Client: How does a nanobody grip a site where greasy side chains sit among charged ones and exposed backbone? My target is a bacterial cupin type-2 domain-containing protein.

Target: MDKYLITREEIDTLTGISKTHFLNDNAKRSNKSLGDLTGLTGFGFHIIEVEPGRESSEFHKHYHEDECVYVLEGEATAKIGAHSYSIKAGDFIGYRAGGQAHSIENTGDTTLKCIVVGQRLDHDVGDYPNLQKRIYRQQGLPWNLVDIAAISEPKAGKKV

Starting nanobody: QVQLVESGGGLVQAGGSLRLSCAASGRTFSNYIMGWFRQAPGKEREFVAAINRLGTATYYADSVKGRFTISRDNAKNTVYLQMNSLKPEDTAVYYCAASQGEWRQARYKQGYDYWGQGTQVTVSS

Backbone model:
């Protein structure tokens, strides 16, 4: 575990990992996970590429983890809550924990290239509002995806 | 989908060395985090070592640090575990595993999607 520096030339020659989101077949991107390659564990740092017509993720929010995006190349449409925004190279989006659900679709004609940074806490909860599903992520356990309608909301016992 | 086959297990005296190999079949071996786990009779399967897709980061269980070395050869689709200074408590079935998940999950059995059948390592006193 001695690698700290990945040069621009090395990054350019990396094969990105093609990923399709498990809830959205159109959410397909290529990831170069530079944080993982250098042994970082506290957050993810990715160079992503999204082809025209594809999405970066399924529309979602995080309850505990901050996430952000910086556009390196291209242009796209970001949905944040009920609003859509045109984004282009040089733009920054901060997706604060507990904020509105979000996604990016490459509505341009060229590859969208972004830096994506996201916290990696021991625990996080995410919602997929368009699908009414919730994901629970706990370090060391499998991800749990549940239909929100199936969730029980018990209360802690209180002696009266 | 990837299939994993371990080899190189056997009987060795305490203080000896052994090198395990795990051959992967299937495409895109370089896309996988690779790990070694072990299970002694009556115990839970425990983490031993992991290596990221390019071999640029590793994890080791505290019990094996300084004695075991994980490595990979992506051209041969093979991951290795060099085990030195073996102790009787290293006796176990050793399993190779593969993951396309996050690096931080590589220390946990739940972070892995594919598993080999295991190879027996027995360290005699």
């Amino acid at each position: 575990m001695d690698k700290y520096l990945i040069t621009r030339e090395e990054i350019d020659t990396l094969t990105g990992i093609s990923k399709t989101h498990f809830l959205n077949d159109n959410a397909k991107r290529s990831n170069k996970s530079l944080g993982d390659l250098t042994g970082l564990t506290g957050f993810g740092f990715h160079i992503i590429e999204v082809e025209p017509g594809r999405e970066s993720s399924e529309f979602h929010k995080h309850y505990h983890e901050d996430e952000c995006v910086y556009v390196l190349e291209g242009e796209a449409t970001a949905k944040i809550g009920a609003h859509s925004y045109s984004i282009k190279a040089g733009d920054f989006i901060g997706y604060r924990a507990g904020g509105q659900a979000h996604s990016i679709e490459n509505t341009g004609d060229t590859t969208l290239k972004c830096i994506v940074v996201g916290q990696r806490l021991d625990h996080d909860v995410g919602d997929y509002p368009n699908l009414q599903k919730r994901i629970y992520r706990q370090q060391g356990l499998p991800w749990n995806l549940v239909d929100i309608a199936a969730i029980s909301e018990p209360k802690a016992g209180k002696k009266v | 989908q990837v299939q994993l086959v371990e080899s190189g297990g056997g009987l060795v005296q305490a203080g000896g060395s052994l090198r395990l190999s795990c051959a992967a079949s299937g495409r895109t071996f370089s896309n996988y985090i690779m790990g070694w786990f072990r299970q002694a009779p009556g115990k839970e399967r425990e983490f031993v070592a992991a290596i990221n897709r390019l071999g640029t980061a590793t994890y080791y269980a505290d019990s094996v640090k300084g004695r075991f070395t994980i490595s990979r050869d992506n051209a041969k689709n093979t991951v290795y575990l060099q085990m030195n200074s073996l102790k009787p408590e290293d006796t176990a079935v050793y399993y190779c595993a593969a993951s396309q998940g996050e690096w931080r999950q590589a220390r946990y059995k739940q972070g892995y999607d594919y598993w080999g059948q295991g190879t027996q390592v027995t360290v005699s006193s």

Consultant: It has to cover the nonpolar patches without stranding polar groups. All structures and outcomes here are computed with a model, not measured. Numbering runs sequentially along each chain, not by an antibody scheme.

Client: Take R53E. The binder's Arg53, in CDR2, hydrogen-bonds to the backbone of target Thr15 and lies against Ile17 and Leu37.

Consultant: Predicted affinity is about the same, so Arg53 stays. Glu53 finds no steady partner, while CDR3 trades some contacts for one with target Trp143. Arginine's contacts seem dispensable.

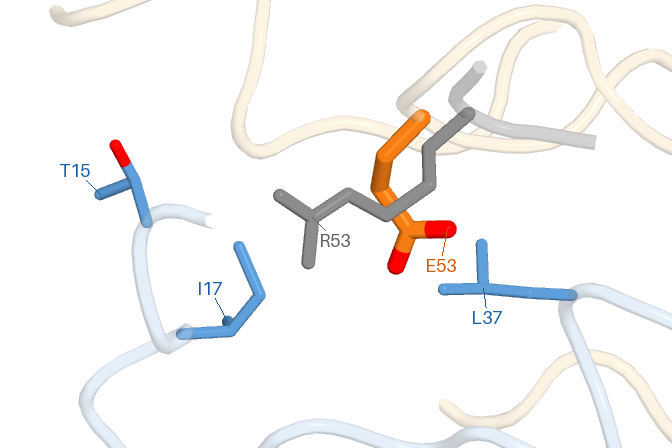
R53E beside target Thr15, Ile17 and Leu37, with the old side chain gray, the new one orange and target residues blue. Here and below, any dashes link polar atoms that lie close in one sampled model; some don't hold up in repeat predictions, and the text doesn't count them.

Client: What about T56I? Thr56, also in CDR2, touches target Lys3 and hydrogen-bonds to the Leu37 backbone.

Consultant: The modelled interface improves, making this the best design so far. Ile56 gives up that bond but keeps Lys3, and the backbone of binder Trp103 now bonds to target Asp36. Isoleucine may suit the hydrocarbon stretch of the lysine.

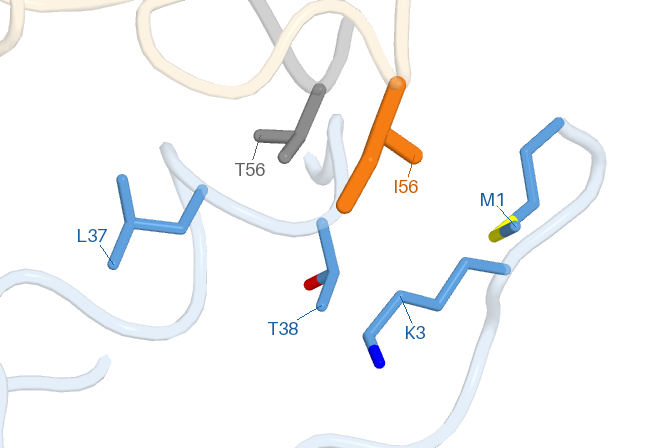
T56I with target Met1, Lys3, Leu37 and Thr38.

Client: And N52S? In CDR2, Asn52 hydrogen-bonds to the backbone of target Asp36 and Leu37.

Consultant: That is predicted to impair binding, so it is dropped. Ser52 only grazes those residues, although binder Leu54 picks up target Leu14. Serine is probably too short to replace the amide.

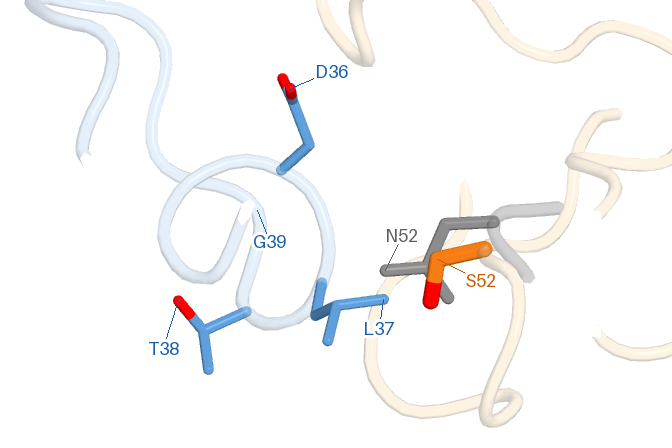
N52S with target Asp36, Leu37, Thr38 and Gly39.

Client: In CDR3, Gln110 rests on target Pro142. What does Q110H do?

Consultant: The modelled interaction gets stronger, and the substitution is kept. His110 spreads across target Gly140, Leu141 and Pro142, plausibly because a flat ring covers this loop well.

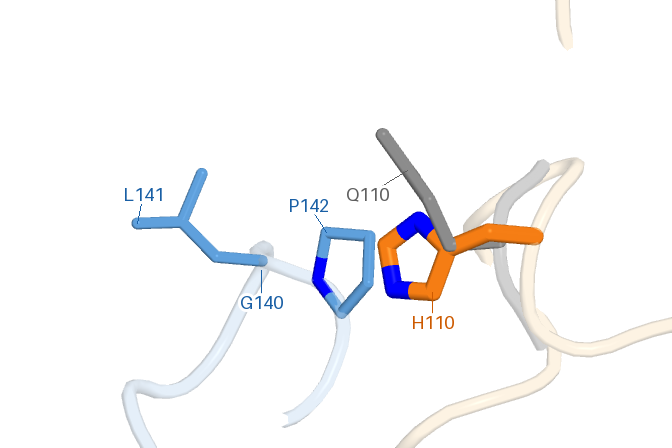
Q110H with target Gly140, Leu141 and Pro142.

Client: How does R104G fare? Arg104, in CDR3, lies against target Thr41 and Arg120, despite the like charge, and hydrogen-bonds to Gln139 and the backbone of Arg120 and Leu121.

Consultant: Predicted affinity is lower, so Arg104 remains. Gly104 merely brushes Thr41, and binder Ile56 loses a contact with target Thr38. Arginine's bonds apparently outweigh the repulsion.

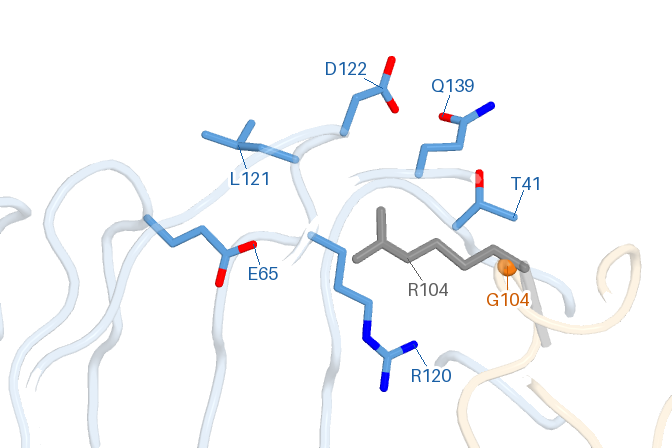
R104G with target Thr41, Glu65, Arg120, Leu121, Asp122 and Gln139.

Client: Over in CDR1, Asn31 touches target Ile17. What about N31Y?

Consultant: The modelled interface holds level, and tyrosine is not adopted. It meets target Thr15 instead of Ile17, which looks like an even trade.

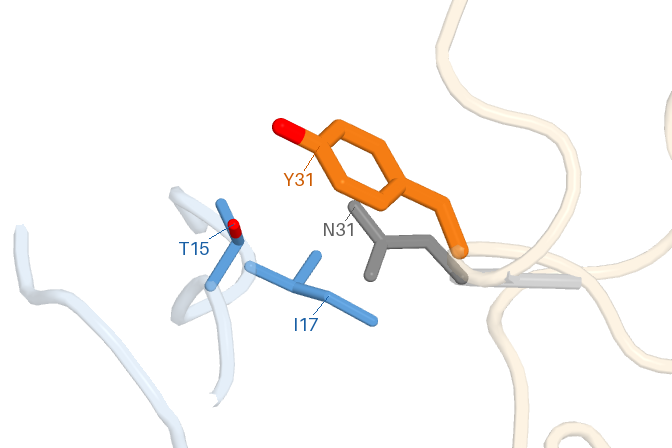
N31Y with target Thr15 and Ile17.

Client: And N31T, replacing that same asparagine against Ile17?

Consultant: Predicted affinity is higher, so Thr31 joins the best design so far. It touches both target Thr15 and Ile17, while binder Gln100 gains Ile17 and Arg53 regains its bond to the Thr15 backbone. A compact, branched side chain seems to fit here.

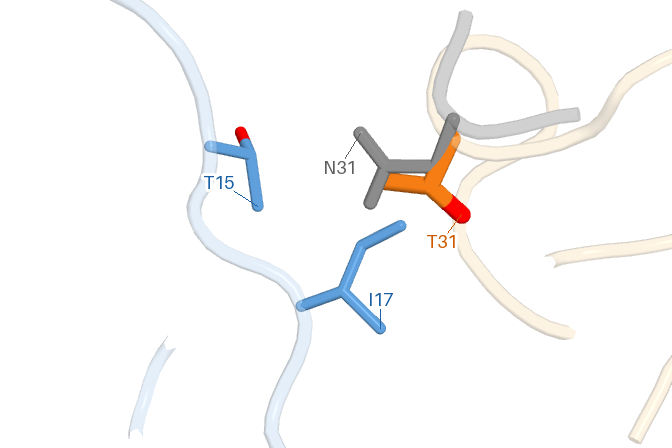
N31T with target Thr15 and Ile17.

Client: Leu54, in CDR2, sits against target Leu37. What happens with L54T?

Consultant: The modelled interface deteriorates sharply, and leucine stays. The model cannot place this design reliably, so there are no contacts to read. A shorter, more polar side chain presumably suits this greasy patch poorly.

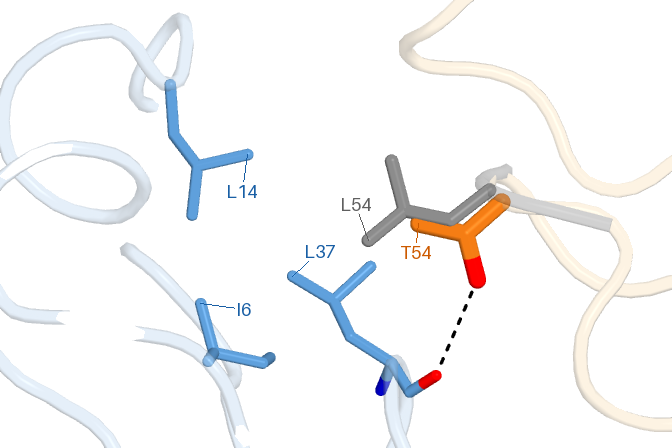
L54T with target Ile6, Leu14 and Leu37.

Client: What of R104Q? The arginine still touches target Thr41 and Arg120 and bonds to Gln139 and the 120–121 backbone.

Consultant: The modelled interaction gets weaker, so it is set aside. Gln104 keeps only the contact with Arg120, and binder Trp103 loses its bond to target Asp36. Glutamine probably lacks arginine's reach and array of hydrogen-bond donors.

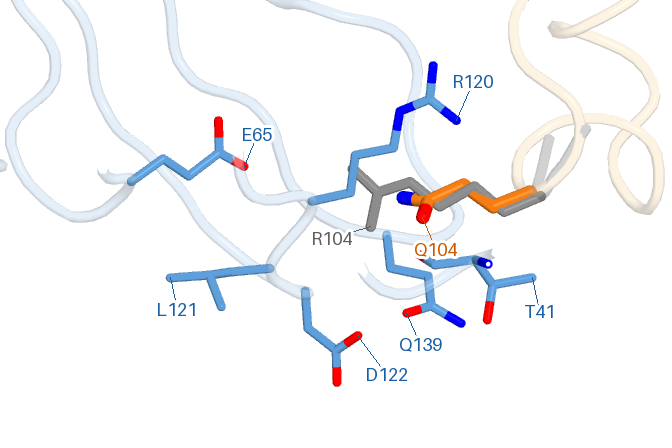
R104Q with target Thr41, Glu65, Arg120, Leu121, Asp122 and Gln139.

Client: Consider N52L, where the asparagine bonds to the backbone of target Asp36 and Leu37.

Consultant: It is predicted to impair binding severely and is discarded. No trustworthy binding pose emerges. Leucine is roughly asparagine's shape but cannot hydrogen-bond through its side chain, so it may leave that backbone buried without a partner.

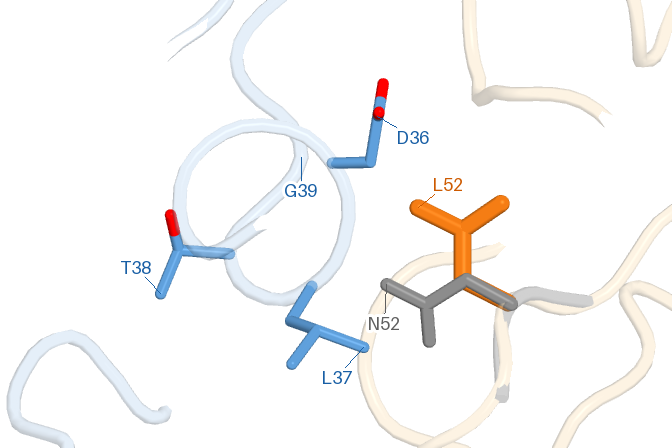
N52L laid onto the earlier design's pose, with target Asp36, Leu37, Thr38 and Gly39.

Client: Gly111, in CDR3, has no steady contact with the target. What does G111F do?

Consultant: Predicted affinity is essentially unchanged, and glycine stays. Phe111 finds no lasting contact either, so the ring seems to have nothing within reach.

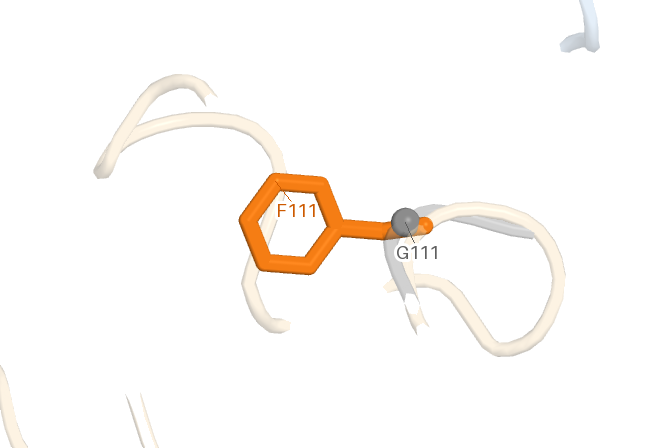
G111F, with no target residue close enough to be drawn.

Client: How about R53I? Arg53 bonds to the backbone of target Thr15 and touches Ile17 and Leu37.

Consultant: The modelled interaction is about as strong as before, so the substitution is not kept. Ile53 retains only Leu37, again suggesting that arginine adds little overall.

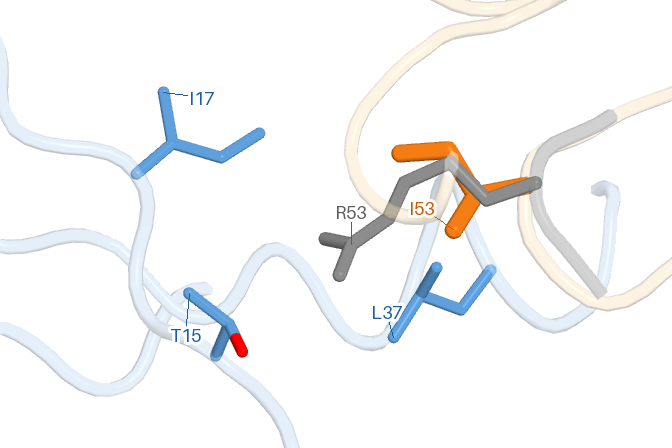
R53I with target Thr15, Ile17 and Leu37.

Client: And R53A, starting from those same arginine contacts?

Consultant: This is predicted to improve binding and becomes the best design so far. Ala53 hardly meets target Leu37, but the backbone of binder Arg104 gains a bond to target Gln139. Shedding bulk may let the loops settle, though the local contacts do not explain the gain.

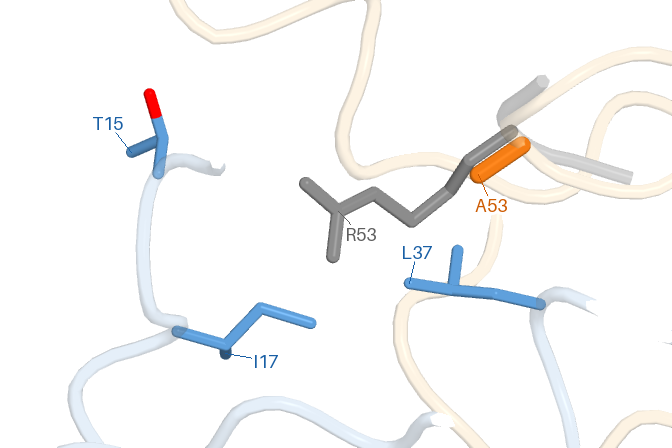
R53A with target Thr15, Ile17 and Leu37.

Client: Leu54 now lies against both target Leu14 and Leu37. What about L54V?

Consultant: Predicted affinity is much lower, so leucine is retained. Val54 keeps Leu37 but misses Leu14, and binder Ile56 loses target Thr38. Like threonine, valine is short and branches near the backbone, so leucine's reach and shape probably matter beyond being nonpolar.

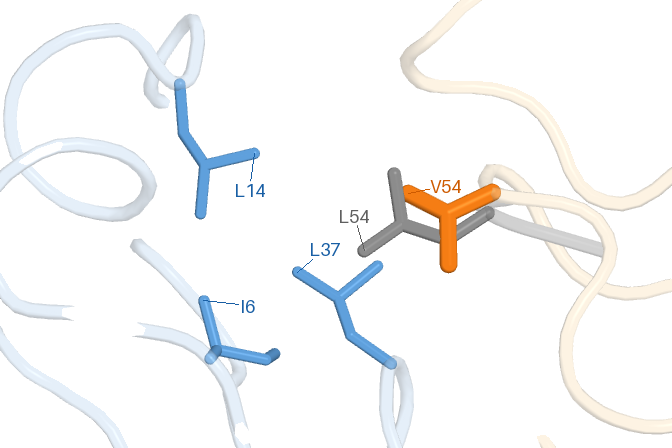
L54V with target Ile6, Leu14 and Leu37.

Client: What does R104Y do? Arg104 touches target Thr41, Arg120 and Gln139, with its bonds to Gln139 and the 120–121 backbone.

Consultant: The modelled interface deteriorates, and arginine stays. Tyr104 still covers Thr41 and Arg120 but makes none of those bonds. Binder Tyr108 bonds to target Gln139 in place of Gln105. Bulk evidently cannot replace arginine's hydrogen bonding.

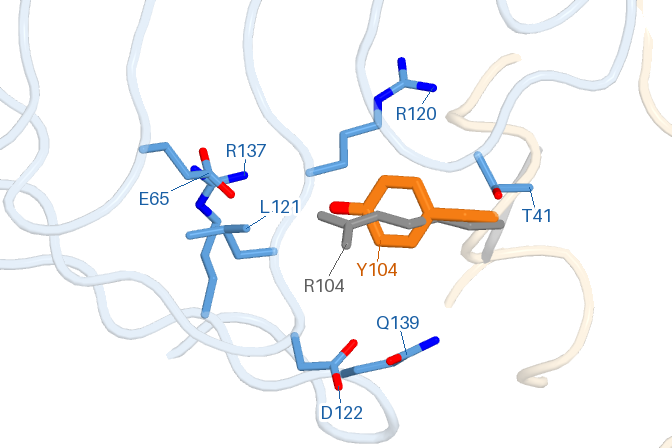
R104Y with target Thr41, Glu65, Arg120, Leu121, Asp122, Arg137 and Gln139.

Client: Tyr59, in CDR2, only skims target Thr41. And Y59T?

Consultant: It is predicted to leave binding much as it is, so Tyr59 remains. Thr59 has no steady contact, suggesting that this position is peripheral.

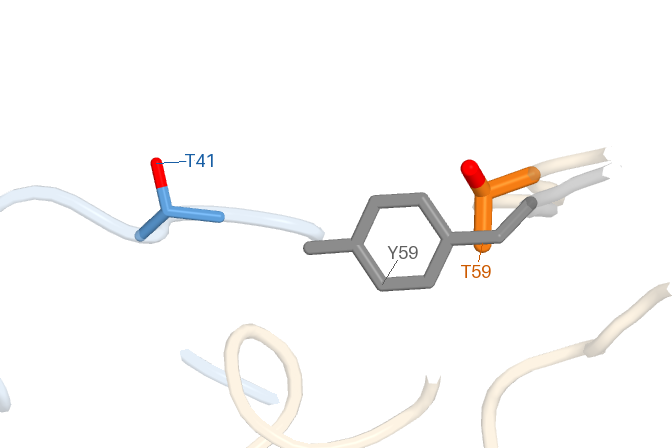
Y59T with target Thr41.

Client: What about Y108F? Tyr108, in CDR3, rests on target Gly140.

Consultant: The modelled interface neither improves nor deteriorates, and tyrosine stays. Phe108 rests on Gly140 too, so the hydroxyl appears unnecessary.

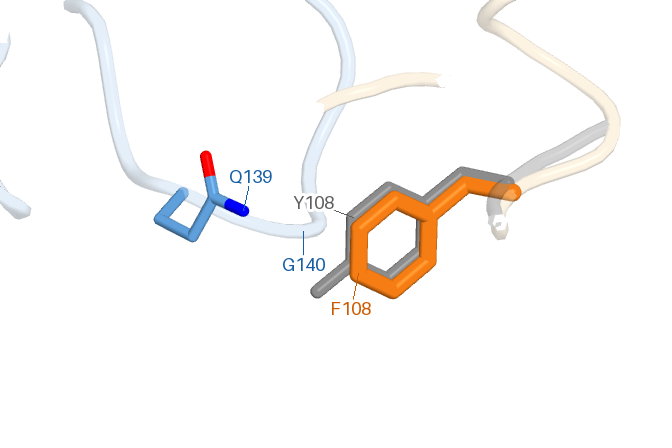
Y108F with target Gln139 and Gly140.

Client: Which design comes out best overall?

Consultant: The one carrying N31T, R53A, T56I and Q110H. Its predicted affinity is far higher than the starting nanobody's, and its interface is modelled with confidence.

Its sequence: QVQLVESGGGLVQAGGSLRLSCAASGRTFSTYIMGWFRQAPGKEREFVAAINALGIATYYADSVKGRFTISRDNAKNTVYLQMNSLKPEDTAVYYCAASQGEWRQARYKHGYDYWGQGTQVTVSS

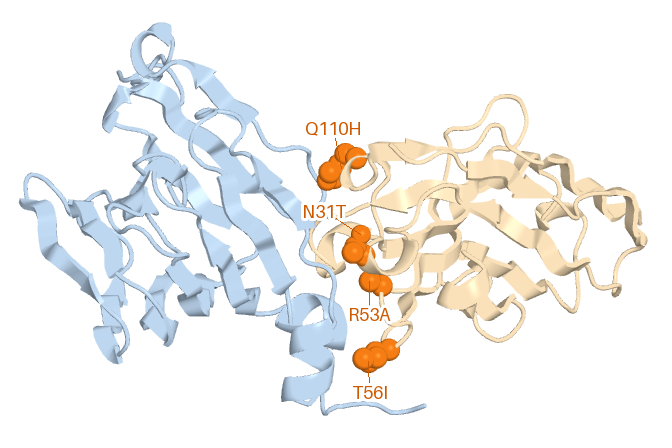
The whole final complex, with the target pale blue, the binder pale orange and side chains that differ from the start as orange spheres.

Client: So what does this target want from a binder?

Consultant: The predictions favor keeping Asn52 for the backbone of target Asp36 and Leu37, Leu54 for the greasy Leu14 and Leu37, and Arg104 for the backbone of Arg120 and Leu121. Around these anchors, they favor compact Thr31 against target Thr15 and Ile17, small Ala53, nonpolar Ile56 against Lys3 and Thr38, and the His110 ring on Leu141 and Pro142.

Binder Gln100, Glu102, Trp103 and Gln105 also meet target Ile17, Arg120, Asp36 and Gln139 respectively, Glu102 through a salt bridge, but their importance is untested. Either aromatic ring tried serves at binder position 108, and the substitutions at 59 and 111 matter little.

The predictions argue against losing the amide at binder position 52, shortening the leucine at 54, or removing Arg104 merely because a like charge lies nearby.